# Designing a minibinder against a DNA alkylation repair enzyme

Target sequence: MALLPAIRQEADDDRNYVKKAVNWALRNIGKRNVNLNKKAIETAREVQKMDPRSAKWIAFDAIRELTSEAVQERLQKKR

Starting binder sequence: MSLKEARKKVIRERDKIFRLMVELAKTLFSLADEEGDEEGEDEIEDGLDTLADILSDMEDEALEYIARLEARRQ

Co-folded model of the target and the binder:
Amino acid sequence: MALLPAIRQEADDDRNYVKKAVNWALRNIGKRNVNLNKKAIETAREVQKMDPRSAKWIAFDAIRELTSEAVQERLQKKR
Amino acid sequence: MSLKEARKKVIRERDKIFRLMVELAKTLFSLADEEGDEEGEDEIEDGLDTLADILSDMEDEALEYIARLEARRQ
Repeated sequence: MALLPAIRQEADDDRNYVKKAVNWALRNIGKRNVNLNKKAIETAREVQKMDPRSAKWIAFDAIRELTSEAVQERLQKKR
Repeated sequence: MSLKEARKKVIRERDKIFRLMVELAKTLFSLADEEGDEEGEDEIEDGLDTLADILSDMEDEALEYIARLEARRQ
């Protein structure tokens, strides 16, 4: 299974360790390149709509980092 | 091996490594959670972030190398 669909599939699990691992994976996929940054943000917005509070936190934290000036400047340097 | 095939293989192998890193993260976060070890959890996350940065740098170097070979061969 591709990485981002797998993240979405696990994002509604509210166990703390799953929440942390899913957030970690999403953030690090979205920092690899411009294309994956866009796809990871789209995935996070889908996760944000899920029921559990853990999914909302995963999405909020990931979007904050992936849209940050620091990450966007790093990604522009990679092209 | 062709350079097109090499590029595809680099991408596939990178993805395999990352999937293993996610499984490692689940294992280590689960252990820290069982122990209530917040400091250990932070140290685990820092180490995993470093590993992800190294994998990203390796991918960039590999793809740049393949691009240089493509330019030489035209």

All structures here are computed, as is every verdict on whether binding rises, falls or holds; nothing is measured.

## L to K at position 48

Q: L48, in the binder's second helix, packs on target W24. How does L to K at position 48 compare with the current lead, here the starting design?

A: It is predicted to fall far short, and the lead stays. The variant has no reliable modelled pose, so its contacts are unknown. A charged lysine is probably a poor substitute for a greasy leucine against the tryptophan ring.

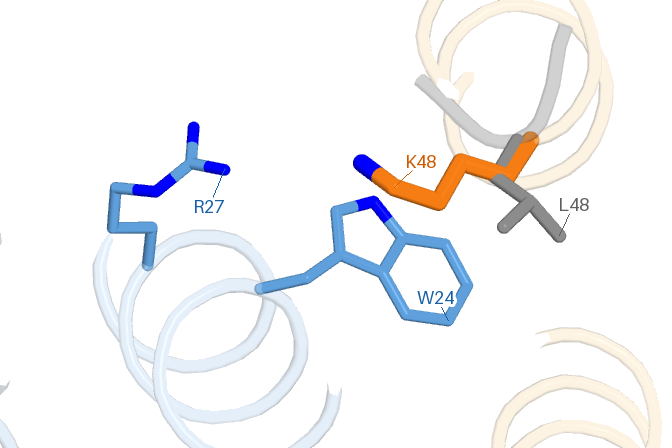
L to K at position 48 near target W24 and R27, with the old side chain gray, the new one orange and target residues blue. Here and below, any dashes link polar atoms that lie close in one sampled model; the text goes by what most predictions agree on, which may be fewer bonds.

## L to V at position 55

Q: Binder L55, in the second helix, has no steady contact with the target. Does L to V at position 55 make a poorer binder?

A: No, the prediction is for a roughly equivalent one, and leucine stays. Valine makes no steady contact either, so the interface probably depends little on this side chain.

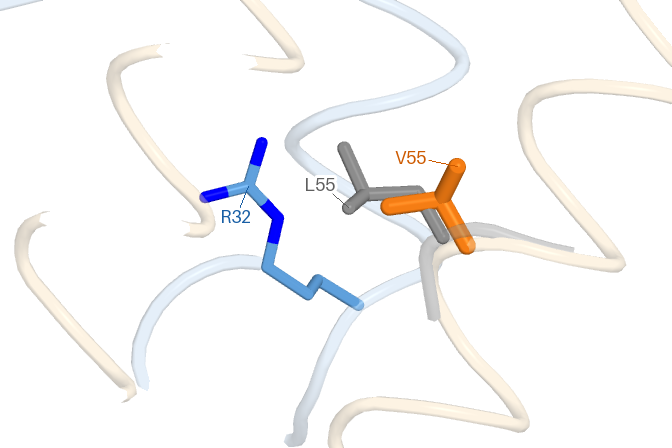
L to V at position 55, shown with target R32.

## F to P at position 18

Q: F18, in the binder's first helix, packs on target L3, W24, A25, N28 and I29. Does P in its place weaken or strengthen the grip?

A: It greatly weakens the predicted grip and is discarded. Proline touches only L3. Binder D49 also loses its salt bridge to target R27 and hydrogen bond to N28, and binder A52 leaves N28. Proline probably both empties a largely hydrophobic site and distorts the helix.

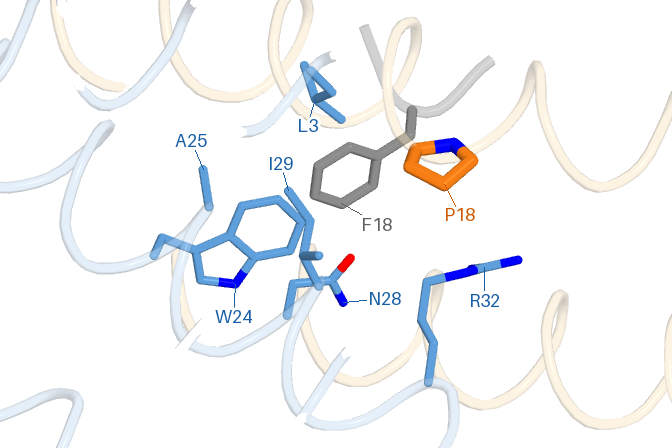
F to P at position 18 among target L3, W24, A25, N28, I29 and R32.

## S to N at position 56

Q: Binder S56, in the second helix, hydrogen-bonds to target K78. Is S to N at position 56 worth pursuing?

A: Yes, it is predicted to bind better and becomes the current lead. Asparagine trades the hydrogen bond for packing on target R32, while binder D60 gains packing on K78. A compact polar amide may suit this basic patch while leaving D60 room to settle.

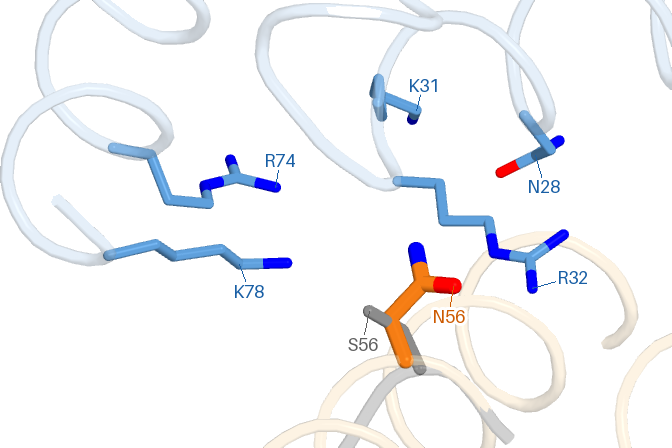
S to N at position 56 near target N28, K31, R32, R74 and K78.

## E to T at position 59

Q: Binder E59, in the second helix, forms a salt bridge with target R32. How does E to T at position 59 compare with the current lead?

A: It probably matches the lead, which keeps E59. Threonine has no steady target contact, and binder R14 and D15 lose their packing and salt bridge with R32. Binder M21 leaves target W24, while binder D15 and A25 gain packing on target L3 and A21. These gains may offset the losses, or the salt bridges may simply contribute little.

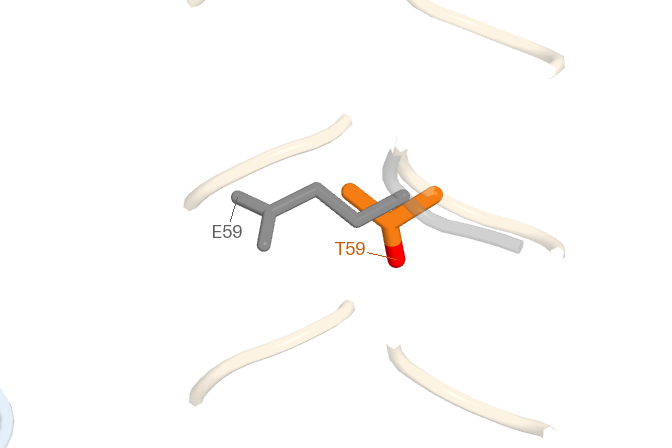
E to T at position 59, with the old binder overlaid on the new pose and no target residue near enough to draw.

## R to N at position 14

Q: Binder R14, in the first helix, packs on target R32 despite their like charges. Does R to N at position 14 make a poorer binder?

A: Yes, it is predicted to be poorer, so arginine stays. Asparagine only grazes R32. The backbone of binder I11 gains a hydrogen bond to R32, and binder D57 a salt bridge to target R74, so the contacts do not readily explain the drop. Asparagine's low preference for helices may contribute.

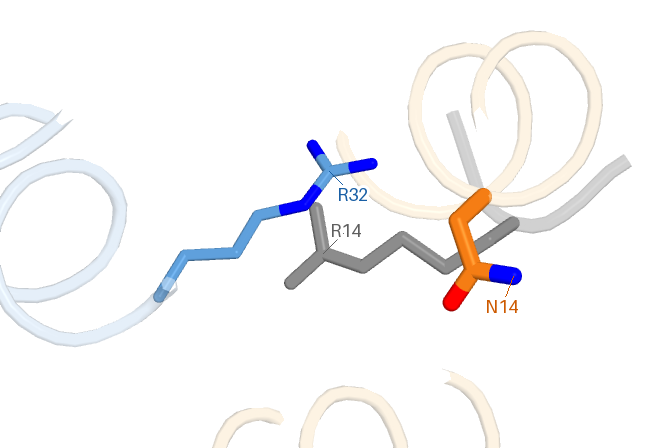
R to N at position 14 beside target R32.

## N to M at position 56

Q: The lead's N56 packs on target R32. Does N to M at position 56 weaken or strengthen the grip?

A: It weakens the modelled grip, and asparagine is retained. Methionine also packs on R32, but binder D60 loses its packing on target K78. Touching R32 is apparently not enough, and a long nonpolar side chain may fit these charged surroundings less well.

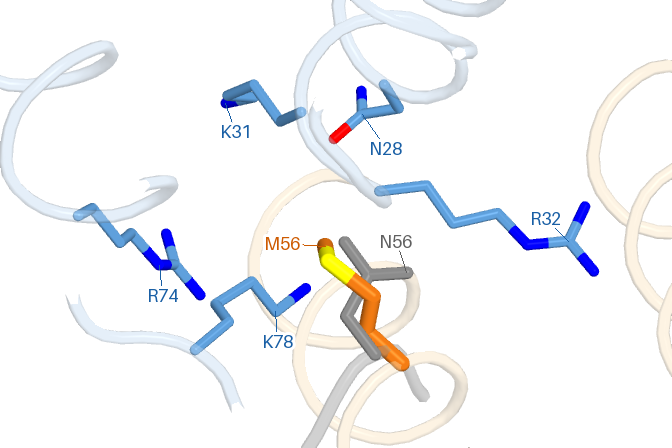
N to M at position 56 near target N28, K31, R32, R74 and K78.

## F to H at position 29

Q: Binder F29, in the first helix, packs on target Y17, K20 and A21. Is F to H at position 29 worth pursuing?

A: No, it is predicted to bind far worse and is dropped. Histidine keeps Y17 and K20 but misses A21. Binder E41 loses its hydrogen bond to target N16, and binder E45 its salt bridge to K20. The smaller, more polar ring probably fills this site poorly, and gains elsewhere, such as binder D33 packing on N16, do not compensate.

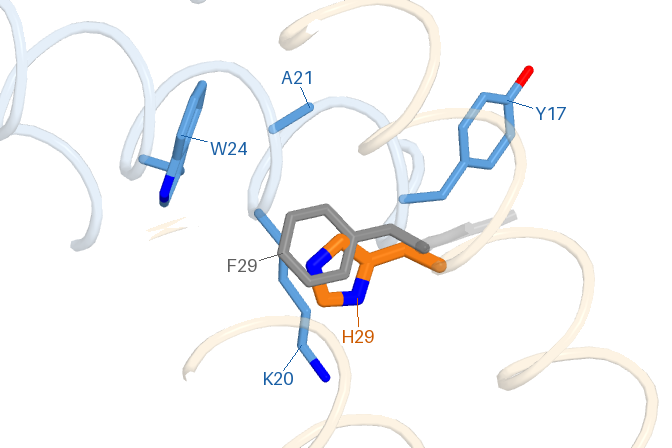
F to H at position 29 among target Y17, K20, A21 and W24.

## K to Y at position 26

Q: Binder K26, in the first helix, forms a salt bridge with target E10. How does K to Y at position 26 compare with the current lead?

A: It is predicted to outperform the lead and takes over, carrying N56 with it. Tyrosine gives up the salt bridge and packs on target Y17, V18 and A21. Binder D57 gains a salt bridge to target R74, while binder F18 loses touch with target A25. Covering a hydrophobic patch with a ring is probably worth more than the ion pair.

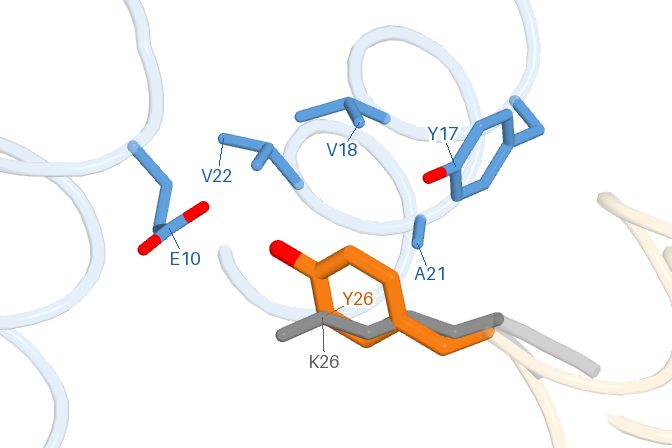
K to Y at position 26 near target E10, Y17, V18, A21 and V22.

## S to K at position 30

Q: Binder S30, in the first helix, rests on target Y17. Does S to K at position 30 make a poorer binder?

A: No, computed binding is about the same, and serine stays. Lysine also packs on Y17, and binder V22 picks up target A25. The position probably has room for extra length and charge without profiting from them.

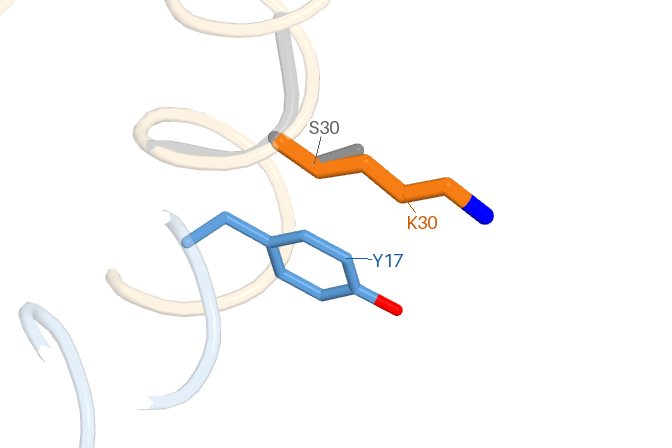
S to K at position 30 beside target Y17.

## E to D at position 45

Q: Binder E45, in the second helix, forms salt bridges with target K20 and R27. Does E to D at position 45 weaken or strengthen the grip?

A: Neither; the predicted grip is essentially unchanged, and glutamate stays. The shorter aspartate keeps R27 but lets go of K20, suggesting that the K20 bridge is dispensable.

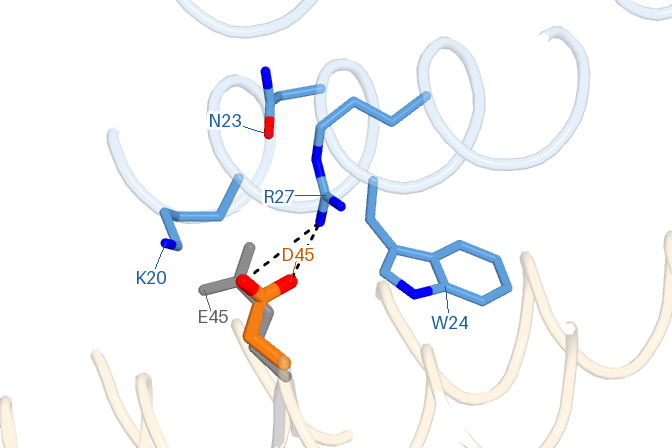
E to D at position 45 near target K20, N23, W24 and R27.

## F to H at position 29, alongside Y26

Q: With Y26 now in the binder, F29 still packs on target Y17, K20 and A21. Is F to H at position 29 worth pursuing in this setting?

A: No, it is again predicted to bind far worse, and F29 stays. As in the earlier step, histidine misses A21, and the links from binder E41 to target N16 and binder E45 to target K20 disappear. E41 now forms a salt bridge with K20, without rescuing the design. Since aspartate at 45 gives up K20 harmlessly, poorer ring packing is a likelier cause than that lost bridge.

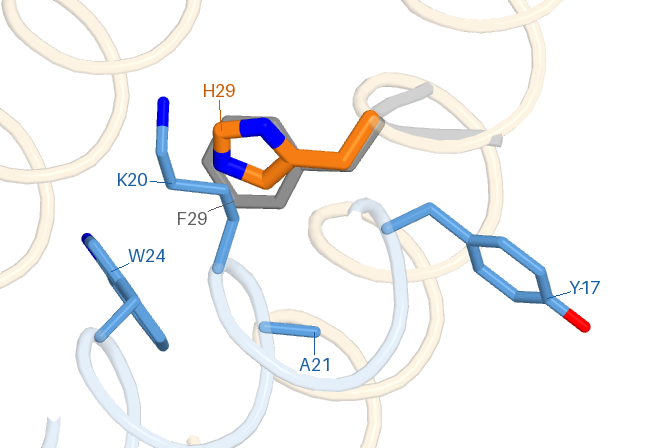
F to H at position 29 in the Y26 binder, among target Y17, K20, A21 and W24.

## L to V at position 48

Q: Binder L48 still packs on target W24. How does L to V at position 48 compare with the current lead?

A: It is expected to underperform by a wide margin, so leucine stays. Valine still touches W24, binder V22 joins it, and binder Y26 gains a hydrogen bond to target E10. The contacts therefore do not explain the drop. Taken with lysine, this suggests that leucine's reach and shape matter as well as its greasiness.

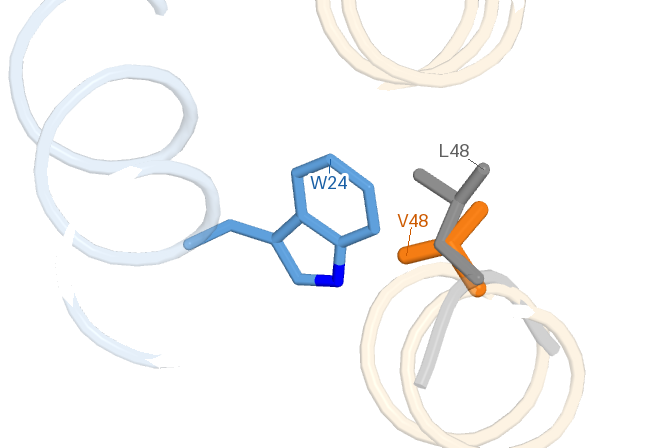
L to V at position 48 beside target W24.

## A to D at position 25

Q: Binder A25, in the first helix, packs on target W24. Does A to D at position 25 make a poorer binder?

A: Yes, the prediction is poorer, and alanine stays. Aspartate touches target A21 as well as W24, but neither offers a countercharge. Burying an acid against these nonpolar surfaces probably costs more than the added contact returns.

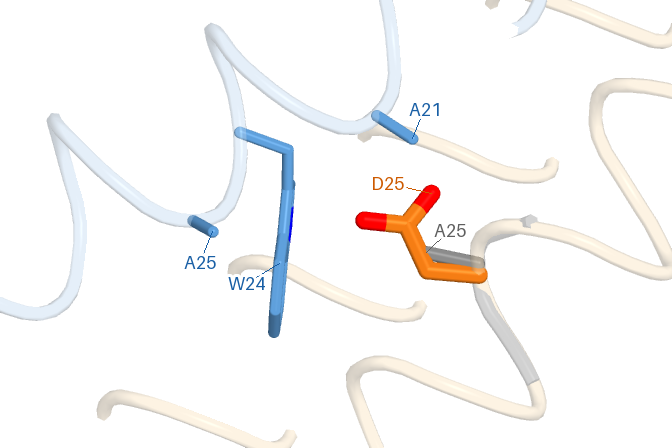
D replacing the binder's A25, near target A21, W24 and A25.

## D to N at position 53

Q: Binder D53, in the second helix, forms a salt bridge with target R74. Does D to N at position 53 weaken or strengthen the grip?

A: Neither, as modelled, and the lead keeps D53. Neutral asparagine merely brushes target K31, and binder D57 also loses its bridge to R74. These ion pairs seem to add little, perhaps because water competes for them.

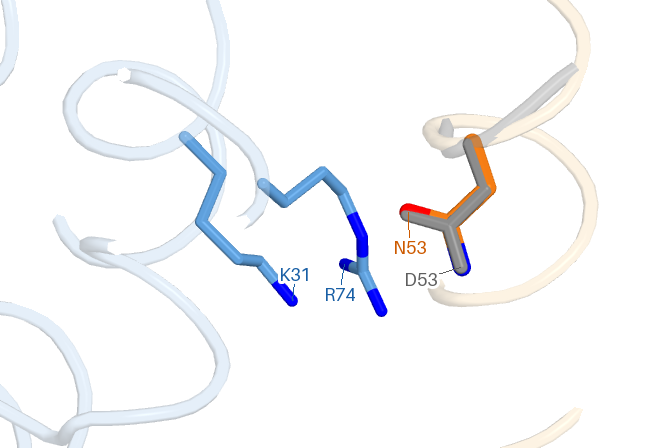
D to N at position 53 near target K31 and R74.

## R to Q at position 14

Q: Binder R14 still packs against the like-charged target R32. Is R to Q at position 14 worth pursuing?

A: Not for binding, which is predicted to stay about level, so arginine remains. Like asparagine, glutamine hardly touches R32, and the backbone of binder I11 hydrogen-bonds to it. Binder F18 and V22 gain packing on target A25. Glutamine suits helices better than asparagine, which may explain their different outcomes, although the two are tested on different leads.

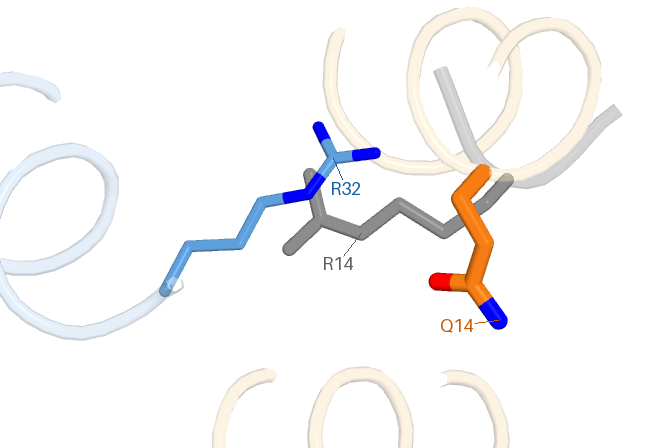
R to Q at position 14 beside target R32.

## The best design and what the target wants

The best design carries S to N at position 56 and K to Y at position 26. It has a confidently modelled interface and is predicted to bind far better than the start.

Final binder sequence: MSLKEARKKVIRERDKIFRLMVELAYTLFSLADEEGDEEGEDEIEDGLDTLADILNDMEDEALEYIARLEARRQ

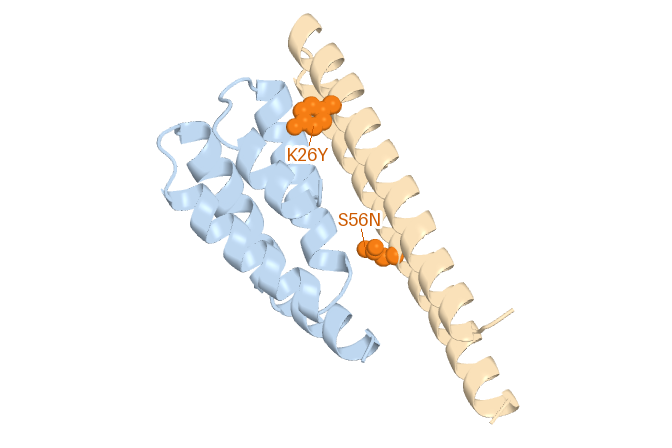
The final complex, with the target pale blue, the binder pale orange and the side chains that differ from the start as orange spheres.

The predictions favor a closely fitted hydrophobic center: binder F18 against target L3, W24, N28 and I29, leucine at 48 and a small nonpolar residue at 25 against W24, and the rings of binder Y26 and F29 over target Y17 and A21. At binder position 56 they favor asparagine over serine or methionine, though it holds no steady target contact in the final model and may act indirectly.

Binder acids meet the target's basic residues around this center, but those at 45, 53 and 59 each give up a salt bridge at little predicted cost. Binder positions 30 and 55 also tolerate the replacements tried, and 14 accepts arginine or glutamine.

The predictions argue against proline at binder position 18, charge at 25 or 48, valine at 48, histidine at 29 and asparagine at 14. Overall, they favor well-fitted nonpolar packing over preserving every salt bridge.